# A helical minibinder against an S4 domain protein

The binder covers a largely basic, loop-rich surface of an RNA-binding S4 domain-containing protein from a Planctomycetota bacterium. It is a 94-residue minibinder that presents its second and third helices to this site. All structures and binding changes here are computed predictions, not measurements.

Target sequence: MSEQLDGQGKRYITLAQFLKMIQAAESGGAAKALARTGGASVNGERETRPGRKLHHGTTVTIGGTTHTVDLTPKAEKPQKPGETQEAP

Starting binder: SELSAEERALFEEIVEEVAERGVRSENDLYNQAYARIERLAGRRFRRLIRRGEIDASLSDDELELKLYDLIDDIADRVSPRVYRRYLRRKARRQ

Backbone model:
């Protein structure tokens, strides 16, 4: 897993990569086509650029469903439902 | 800085196109112009690979990201100029 950093060192994923990751498109080529045809909105505005950089917390709406970009490291996740903690 | 001859040609093409359609924002302009910007970026990208300035042995994903950076570089120089021209023309027509 390579980290993608913009020119300011911030982590990002491109719109095309995101669309593939959430399985809105089955391939990189399909993801680019989906973006170019205007199938997605980013933070509420139509976005057709497959290479649009999306940072943590950006919302993407496609097919009537809104997804939030989560780029936090996933070093761990709650093991059980009862172990959700607010502490660091 | 100054637009290159290729960037100036791109600027003129986009100005004419958005004058017909209108734009709602600079982001909307970029969305309308993306295909033209991508084509210019693609030509430059291939040239940079031939010169060895971009490592052709990088993964397809890494090469794609470098192409997107080049697209952004061209867009940053061209799109604000187009948008400013569009707004000036729109103001004169009213």
């Amino acid at each position: 897993m390579s980290e993608q950093l913009d020119g300011q060192g911030k982590r990002y994923i491109t719109l095309a990569q995101f669309l593939k990751m959430i399985q809105a498109a089955e391939s990189g080529g399909a993801a680019k086509a989906l973006a170019r045809t205007g199938g997605a909105s980013v933070n509420g505005e139509r976005e057709t650029r497959p290479g649009r950089k999306l940072h943590h917390g950006t919302t993407v709406t496609i097919g009537g469903t809104t997804h939030t970009v989560d780029l936090t490291p996933k070093a761990e996740k709650p093991q059980k439902p009862g172990e959700t903690q607010e502490a660091p | 800085s100054e637009l290159s001859a290729e960037e100036r040609a791109l600027f003129e093409e986009i100005v004419e196109e958005v004058a017909e359609r209108g734009v709602r924002s600079e982001n909307d302009l970029y969305n309308q112009a993306y295909a033209r910007i991508e084509r210019l970026a693609g030509r430059r990208f291939r040239r940079l690979i031939r010169r060895g300035e971009i490592d052709a042995s990088l993964s397809d994903d890494e090469l794609e990201l470098k192409l997107y950076d080049l697209i952004d570089d061209i867009a940053d120089r061209v799109s604000p100029r187009v948008y400013r021209r569009y707004l000036r023309r729109k103001a004169r027509r009213q």

The center of the site is the target's loop from E45 to K53. Binder S25, N27 and N31 hydrogen-bond to it, while Y30, Y34 and Y68 lie against its R49, P50 and G51. Binder D69 and D72 form salt bridges with target K53, E38 with target R36, and E64 with target K32. Binder L65 touches target Q4.

Every edit is to the binder. Each mutant is built on the current lead, initially the starting design, and compared with it.

## The faces of helices 2 and 3

The first mutant combines N27F, N31L and L65V. Benchmarked against the current lead, it ranks far lower for predicted binding. In the lead, N27 hydrogen-bonds to target E45 and R49, and N31 to target T48 and the backbone at R46 and T48. Phenylalanine and leucine side chains cannot make such bonds, and valine shortens the reach toward target Q4. The mutant has no reliable placement on the target, and the edits cannot be judged separately.

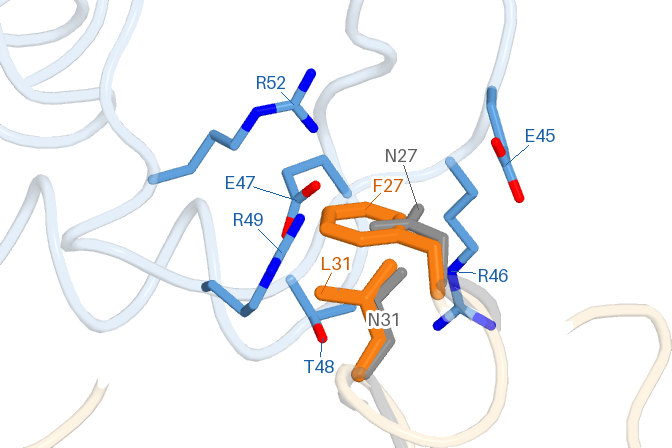
N31L and N27F overlaid on the lead's pose near target E45 to R49 and R52, with old side chains gray, new ones orange and target residues blue. Throughout, dashed lines are the polar contacts of just the one model drawn; the text goes by what most predictions agree on, which may be fewer bonds.

The set E26P, Y30R and A35D probably impairs binding. Of these helix 2 residues, only Y30 has a steady contact, against target R49. Arginine there would bring like charges together, and proline could disturb the start of the helix. Both explanations are tentative, since the modelled complex is uncertain.

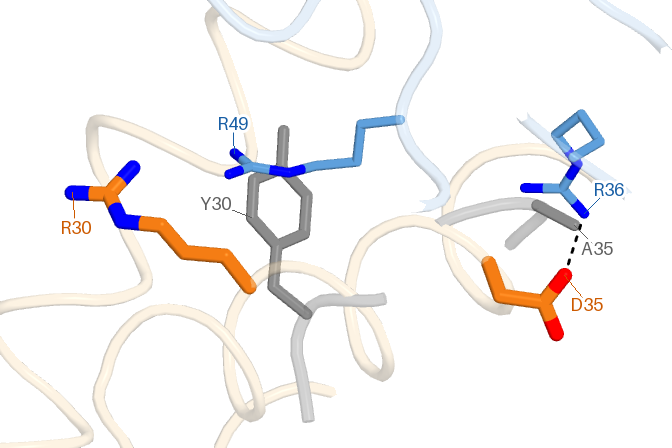
Y30R and A35D with target R36 and R49.

Honestly, the Y34L, E38K and D72E mutant looks like a big step backward in the prediction. It removes the ring lying on target R49 and P50, reverses the charge facing target R36, and lengthens the acid paired with target K53. The reversal is an obvious suspect, but no dependable pose emerges to show what each edit does.

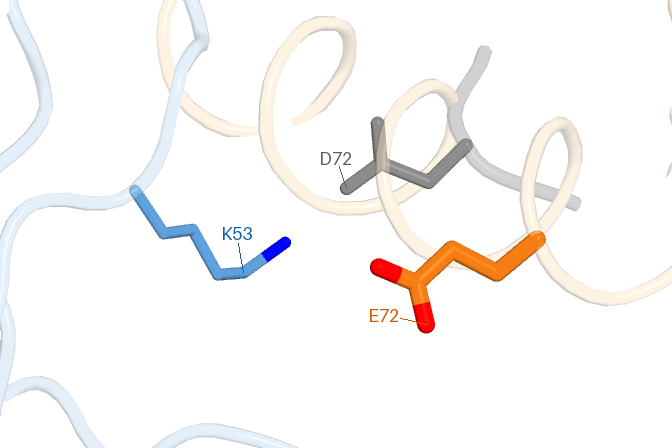
D72E overlaid on the lead's pose beside target K53.

With E64R, L65F and Y68E together on helix 3, predicted binding ranks far below the lead's. E64 pairs with target K32, which arginine should repel. Phenylalanine adds bulk at target Q4, and glutamate lacks the flat surface that Y68 lays over target P50 and G51. Where this mutant would sit is unresolved.

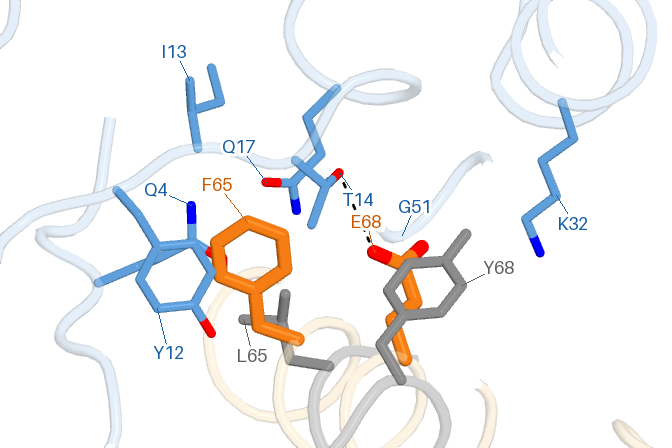
L65F and Y68E among target residues including Q4, T14, K32 and G51.

The combination F45L, Y68W and L87K is expected to weaken binding. Binder F45 and L87 have no steady target contact, though editing them could affect the fold. Tryptophan keeps position 68 aromatic but may be too large for the space at target P50 and G51. Without a trustworthy pose, that remains a guess.

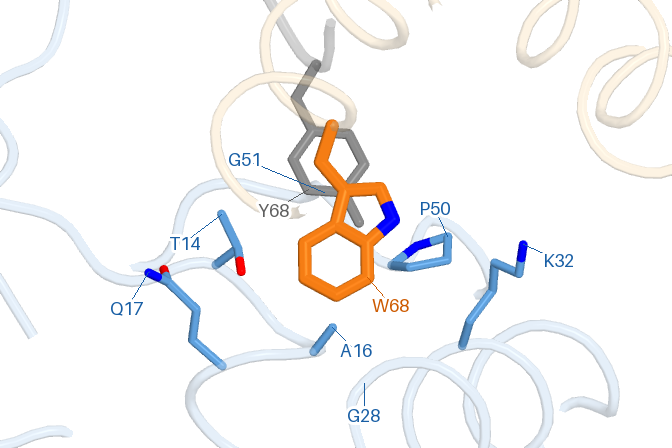
Y68W with nearby target residues, including T14, K32, P50 and G51.

## The edge of the interface and helix 1

A75Q looks like a large improvement in predicted binding. Alanine at this helix 3 position makes no steady contact, whereas the longer glutamine hydrogen-bonds to target R49. Its amide oxygen is a natural acceptor for arginine. Binder N27 also gains a hydrogen bond to target E47, and N31 to target R49, although binder R24 comes close to the like-charged target R46. The gain plausibly reflects a fuller polar network around the loop. This mutant becomes the current lead.

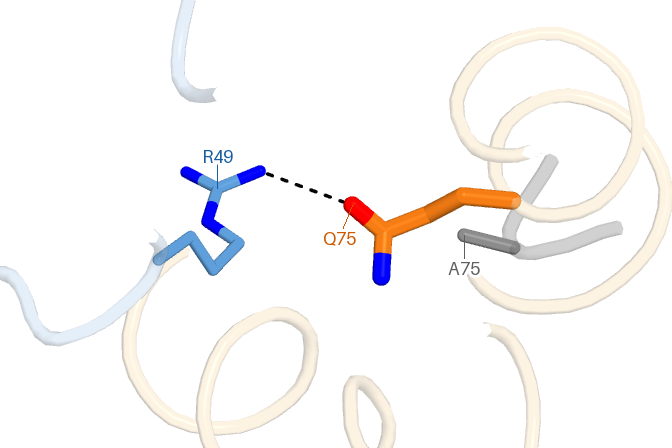
A75Q beside target R49.

Set against the new lead, F11Y ranks about equally for predicted binding. Neither ring at this helix 1 position has a steady target contact. Binder R24 no longer sits near target R46, with no evident benefit, and the edit is not kept.

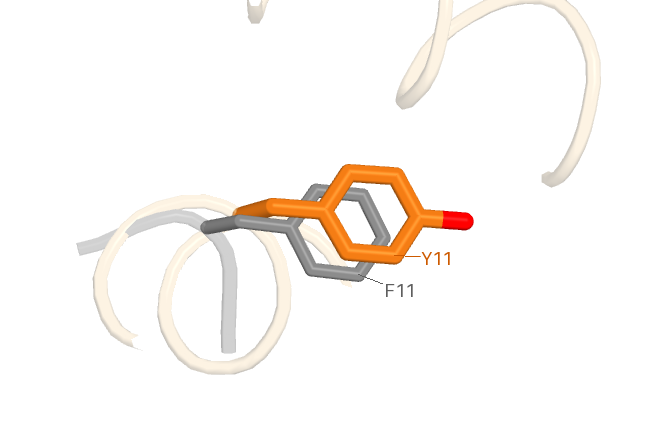
F11Y, with no target residue close enough to draw.

## The central loop and its flanks

Together, N31F, E38R and E64A probably impair binding severely. N31 now lies against target E47 and hydrogen-bonds to T48, R49 and the loop backbone, bonds that a phenyl ring cannot supply. The other edits reverse the charge facing target R36 and remove the acid facing target K32. The model cannot place this mutant with confidence, and any of these changes could contribute.

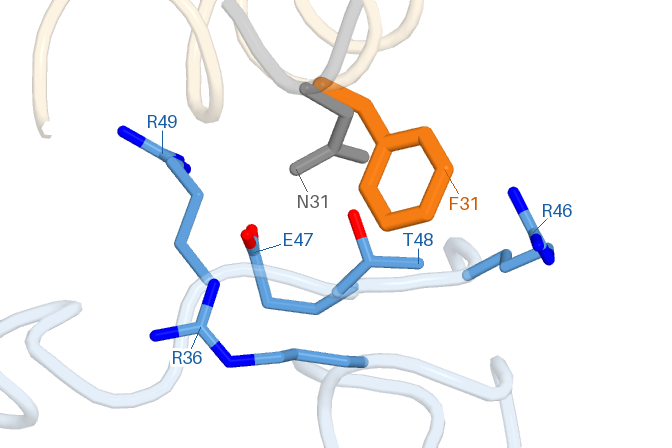
N31F overlaid on the lead's pose near target R36 and R46 to R49.

L65F on its own looks like a step backward for modelled binding. Phenylalanine rests against target Q4 just as leucine does, so the contacts do not explain the drop. The larger, rigid ring may simply fit less well.

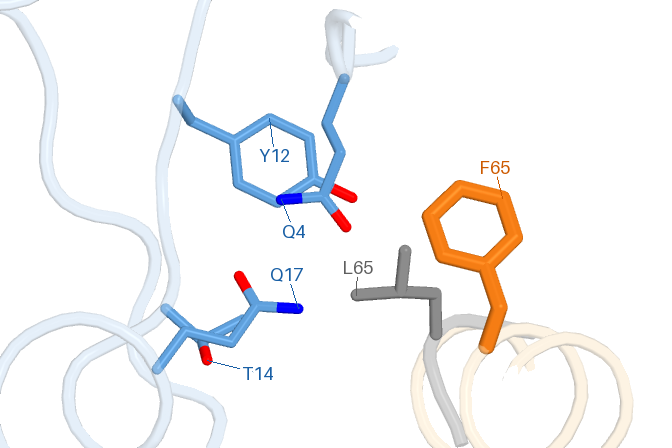
L65F with target Q4, Y12, T14 and Q17.

V23P ranks level with the lead for predicted binding. The position lies in the binder loop before helix 2, and neither valine nor proline steadily touches the target. Binder R24 again leaves the vicinity of target R46, which suggests that this like-charge approach costs little. The lead keeps its valine.

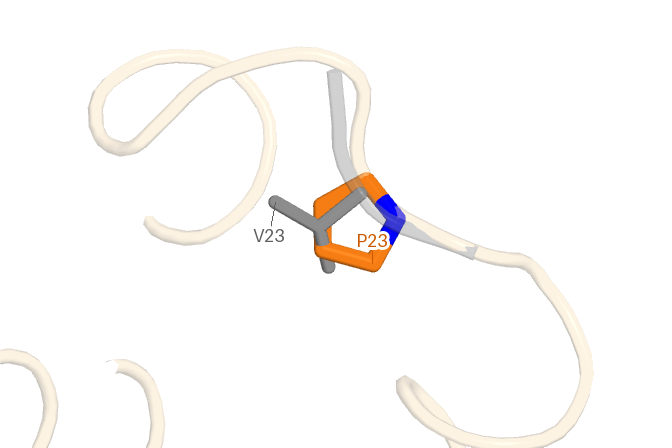
V23P, with no target residue within drawing range.

## Helix 2 around target R49

Y34I probably weakens binding sharply. In the lead, the tyrosine lies on target R49 and P50 and hydrogen-bonds to the backbone of G51. Aromatic rings pack well against both arginine and proline. Isoleucine is shorter, branched and without a hydroxyl, and the mutant loses any well-defined pose. Because this edit comes alone, it points directly to the importance of Y34.

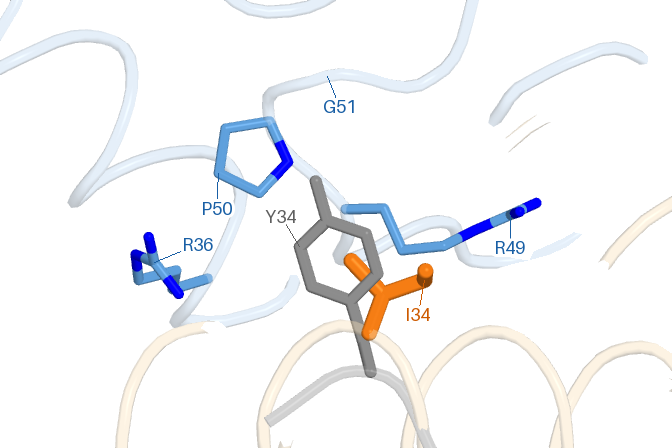
Y34I overlaid on the lead's pose with target R36, R49, P50 and G51.

The E17D, E20R and Y30E mutant looks like an improvement in the prediction. Positions 17 and 20 on helix 1 have no steady target contact before or after. At position 30, a ring against target R49 gives way to a salt bridge with it. Binder N31 gains a hydrogen bond to target E47 and packs against R49, while N27 gives up its bonds to target E47 and the R46 backbone. Binder R24 also moves away from target R46.

The salt bridge is the likeliest source of the gain, and it fits the poorer result of the mutant carrying Y30R, but neither edit is tested alone. All three edits pass into the current lead.

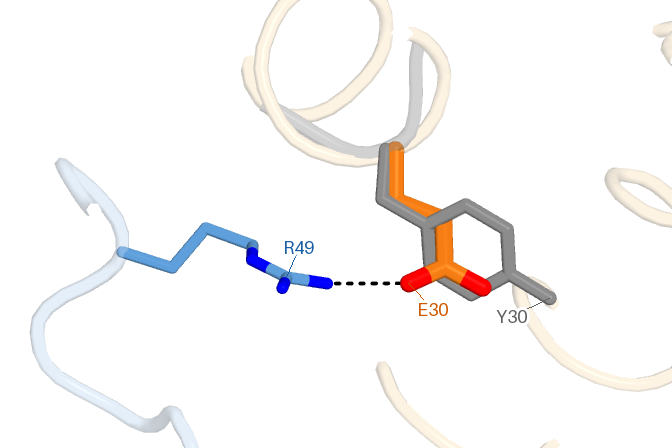
Y30E beside target R49.

Benchmarked against this lead, the D28L, N31F and D69E mutant ranks far lower for predicted binding. D28 only grazes target E45, and glutamate at 69 retains the charge that pairs with target K53. N31F is the most drastic change at the interface, removing the amide that bonds to target E47 and T48. It may be the main cause, though the pose is too uncertain to tell.

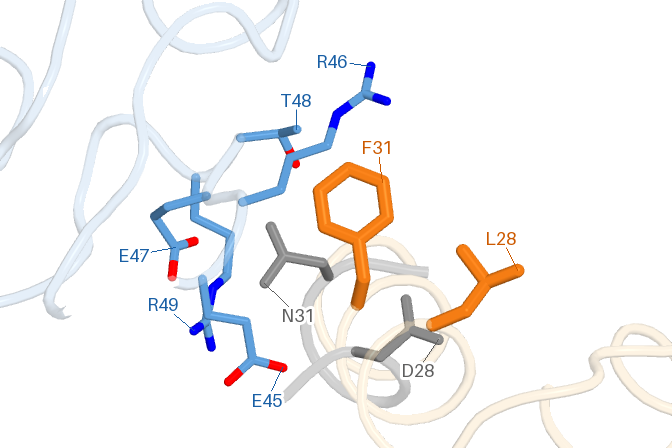
N31F and D28L overlaid on the lead's pose along target E45 to R49.

## The flanking contacts and the helices behind them

The set E38R, E64Q and L65M is expected to impair binding heavily. Arginine replaces the acid paired with target R36, glutamine neutralizes the one paired with target K32, and methionine puts a more flexible chain at target Q4. No convincing complex is found. Lost charge complementarity is a reasonable reading, as in the other mutants that edit positions 38 and 64.

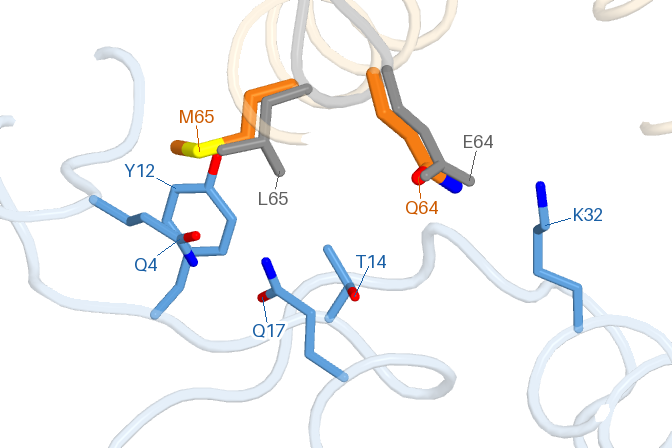
L65M and E64Q overlaid on the lead's pose near target Q4, Y12, T14, Q17 and K32.

F11Y, now made on the updated lead, looks like a wash for predicted binding. The added hydroxyl again finds no steady partner on the target, and phenylalanine stays.

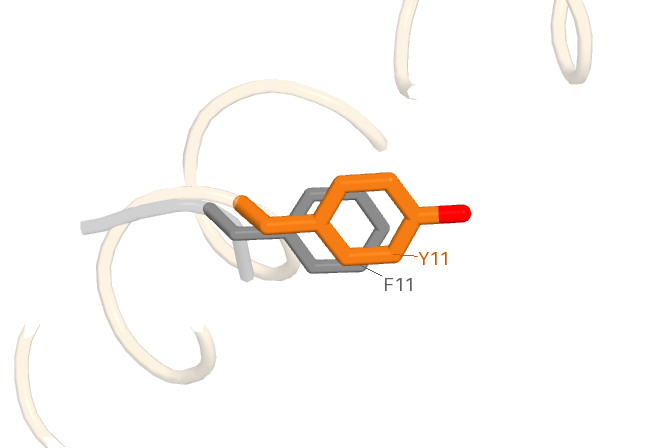
F11Y in the updated binder, with no target residue near enough to show.

D72L ranks far below the lead for computed binding. Leucine still touches target K53, but the salt bridge is gone, and a new hydrogen bond from binder N27 to target E45 does not make up for it. Contact with this lysine appears insufficient without the opposite charge, even with binder D69 still present.

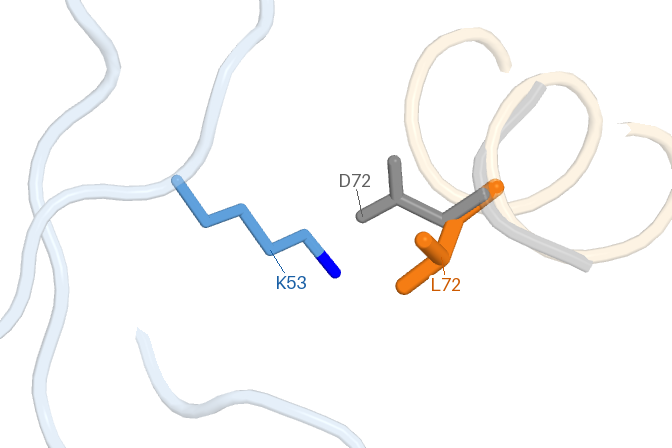
D72L beside target K53.

## The polar residues of helix 2 and the face of helix 3

Combining N27W, N31W and L65T probably damages binding badly. In the lead, N27 lies against target E45 and hydrogen-bonds to R49 and R52, while N31 bonds to target E47 and T48. Bulky indoles are unlikely to reproduce this close polar fit, and threonine offers target Q4 less nonpolar surface. The mutant's placement is unreliable, so the loss cannot be apportioned.

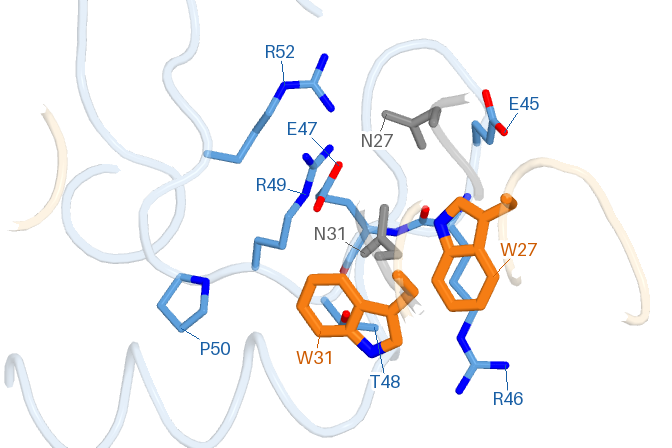
N31W and N27W overlaid on the lead's pose near target E45 to P50 and R52.

Honestly, L65Q looks like a large setback in the prediction. Glutamine still lies against target Q4, and binder D72 adds packing against target K53, so the contacts give no clear reason. Taken with L65F, the result suggests that this spot prefers a nonpolar side chain of leucine's size and shape.

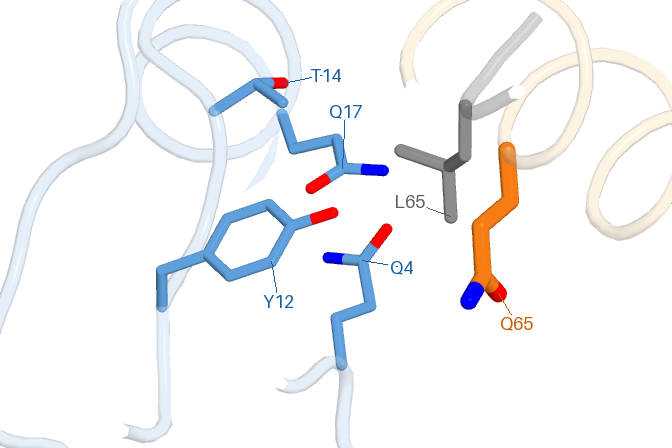
L65Q with target Q4, Y12, T14 and Q17.

The N27F, N31W and D72Y mutant ranks far lower than the lead for predicted binding. Aromatic rings replace the amides that bond to the target's central loop and the acid that pairs with its K53. No credible pose results. The outcome agrees with D72L and the other asparagine replacements, without separating these edits.

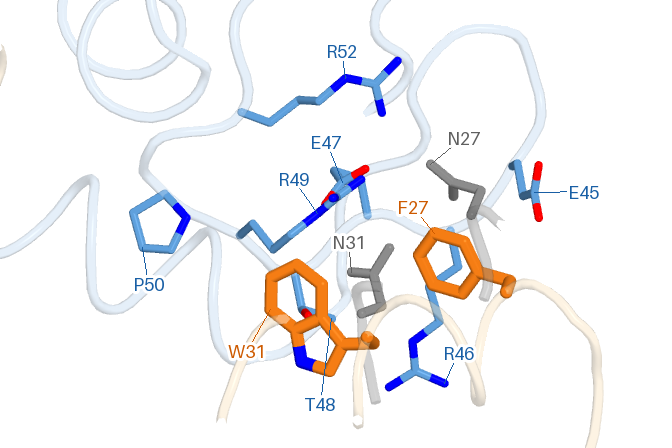
N31W and N27F overlaid on the lead's pose beside target E45 to P50 and R52.

## What the target wants

The best design carries A75Q, E17D, E20R and Y30E. It ranks far above the start for predicted binding, and its interface is modelled with confidence.

Final binder: SELSAEERALFEEIVEDVARRGVRSENDLENQAYARIERLAGRRFRRLIRRGEIDASLSDDELELKLYDLIDDIQDRVSPRVYRRYLRRKARRQ

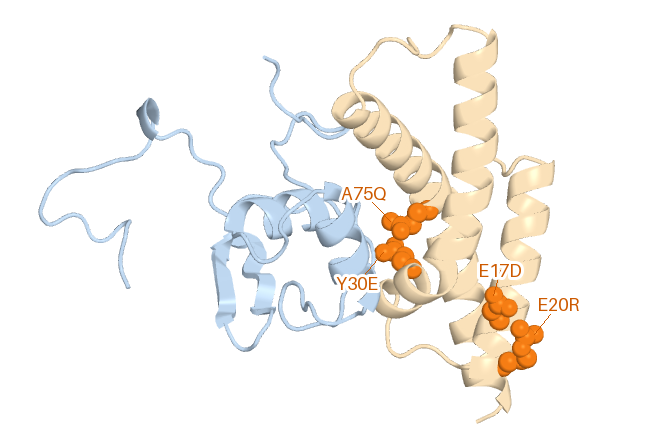
The whole final complex, with the target pale blue, the binder pale orange and side chains that differ from the start as orange spheres.

The predictions favor a binder that surrounds target R49 with complementary groups: glutamine at 75, tyrosine at 34 and, less certainly, glutamate at 30. They favor small amides at 27 and 31 to hydrogen-bond with the central loop, although those positions are only tested in combinations.

Around that center, the predictions favor acids facing the target's basic residues: D69 and D72 at K53, E38 at R36, and E64 at K32. Of these, only D72 has support from a single edit. Leucine suits position 65 at target Q4, and Y68, which covers target T14, P50 and G51, seems worth keeping. The edits at binder positions 11 and 23, away from the interface, make little predicted difference.

The changes to avoid, by these predictions, are hydrophobic or bulky replacements for the asparagines, neutralized or reversed acids, loss of the ring at 34, and an aromatic or polar residue at 65.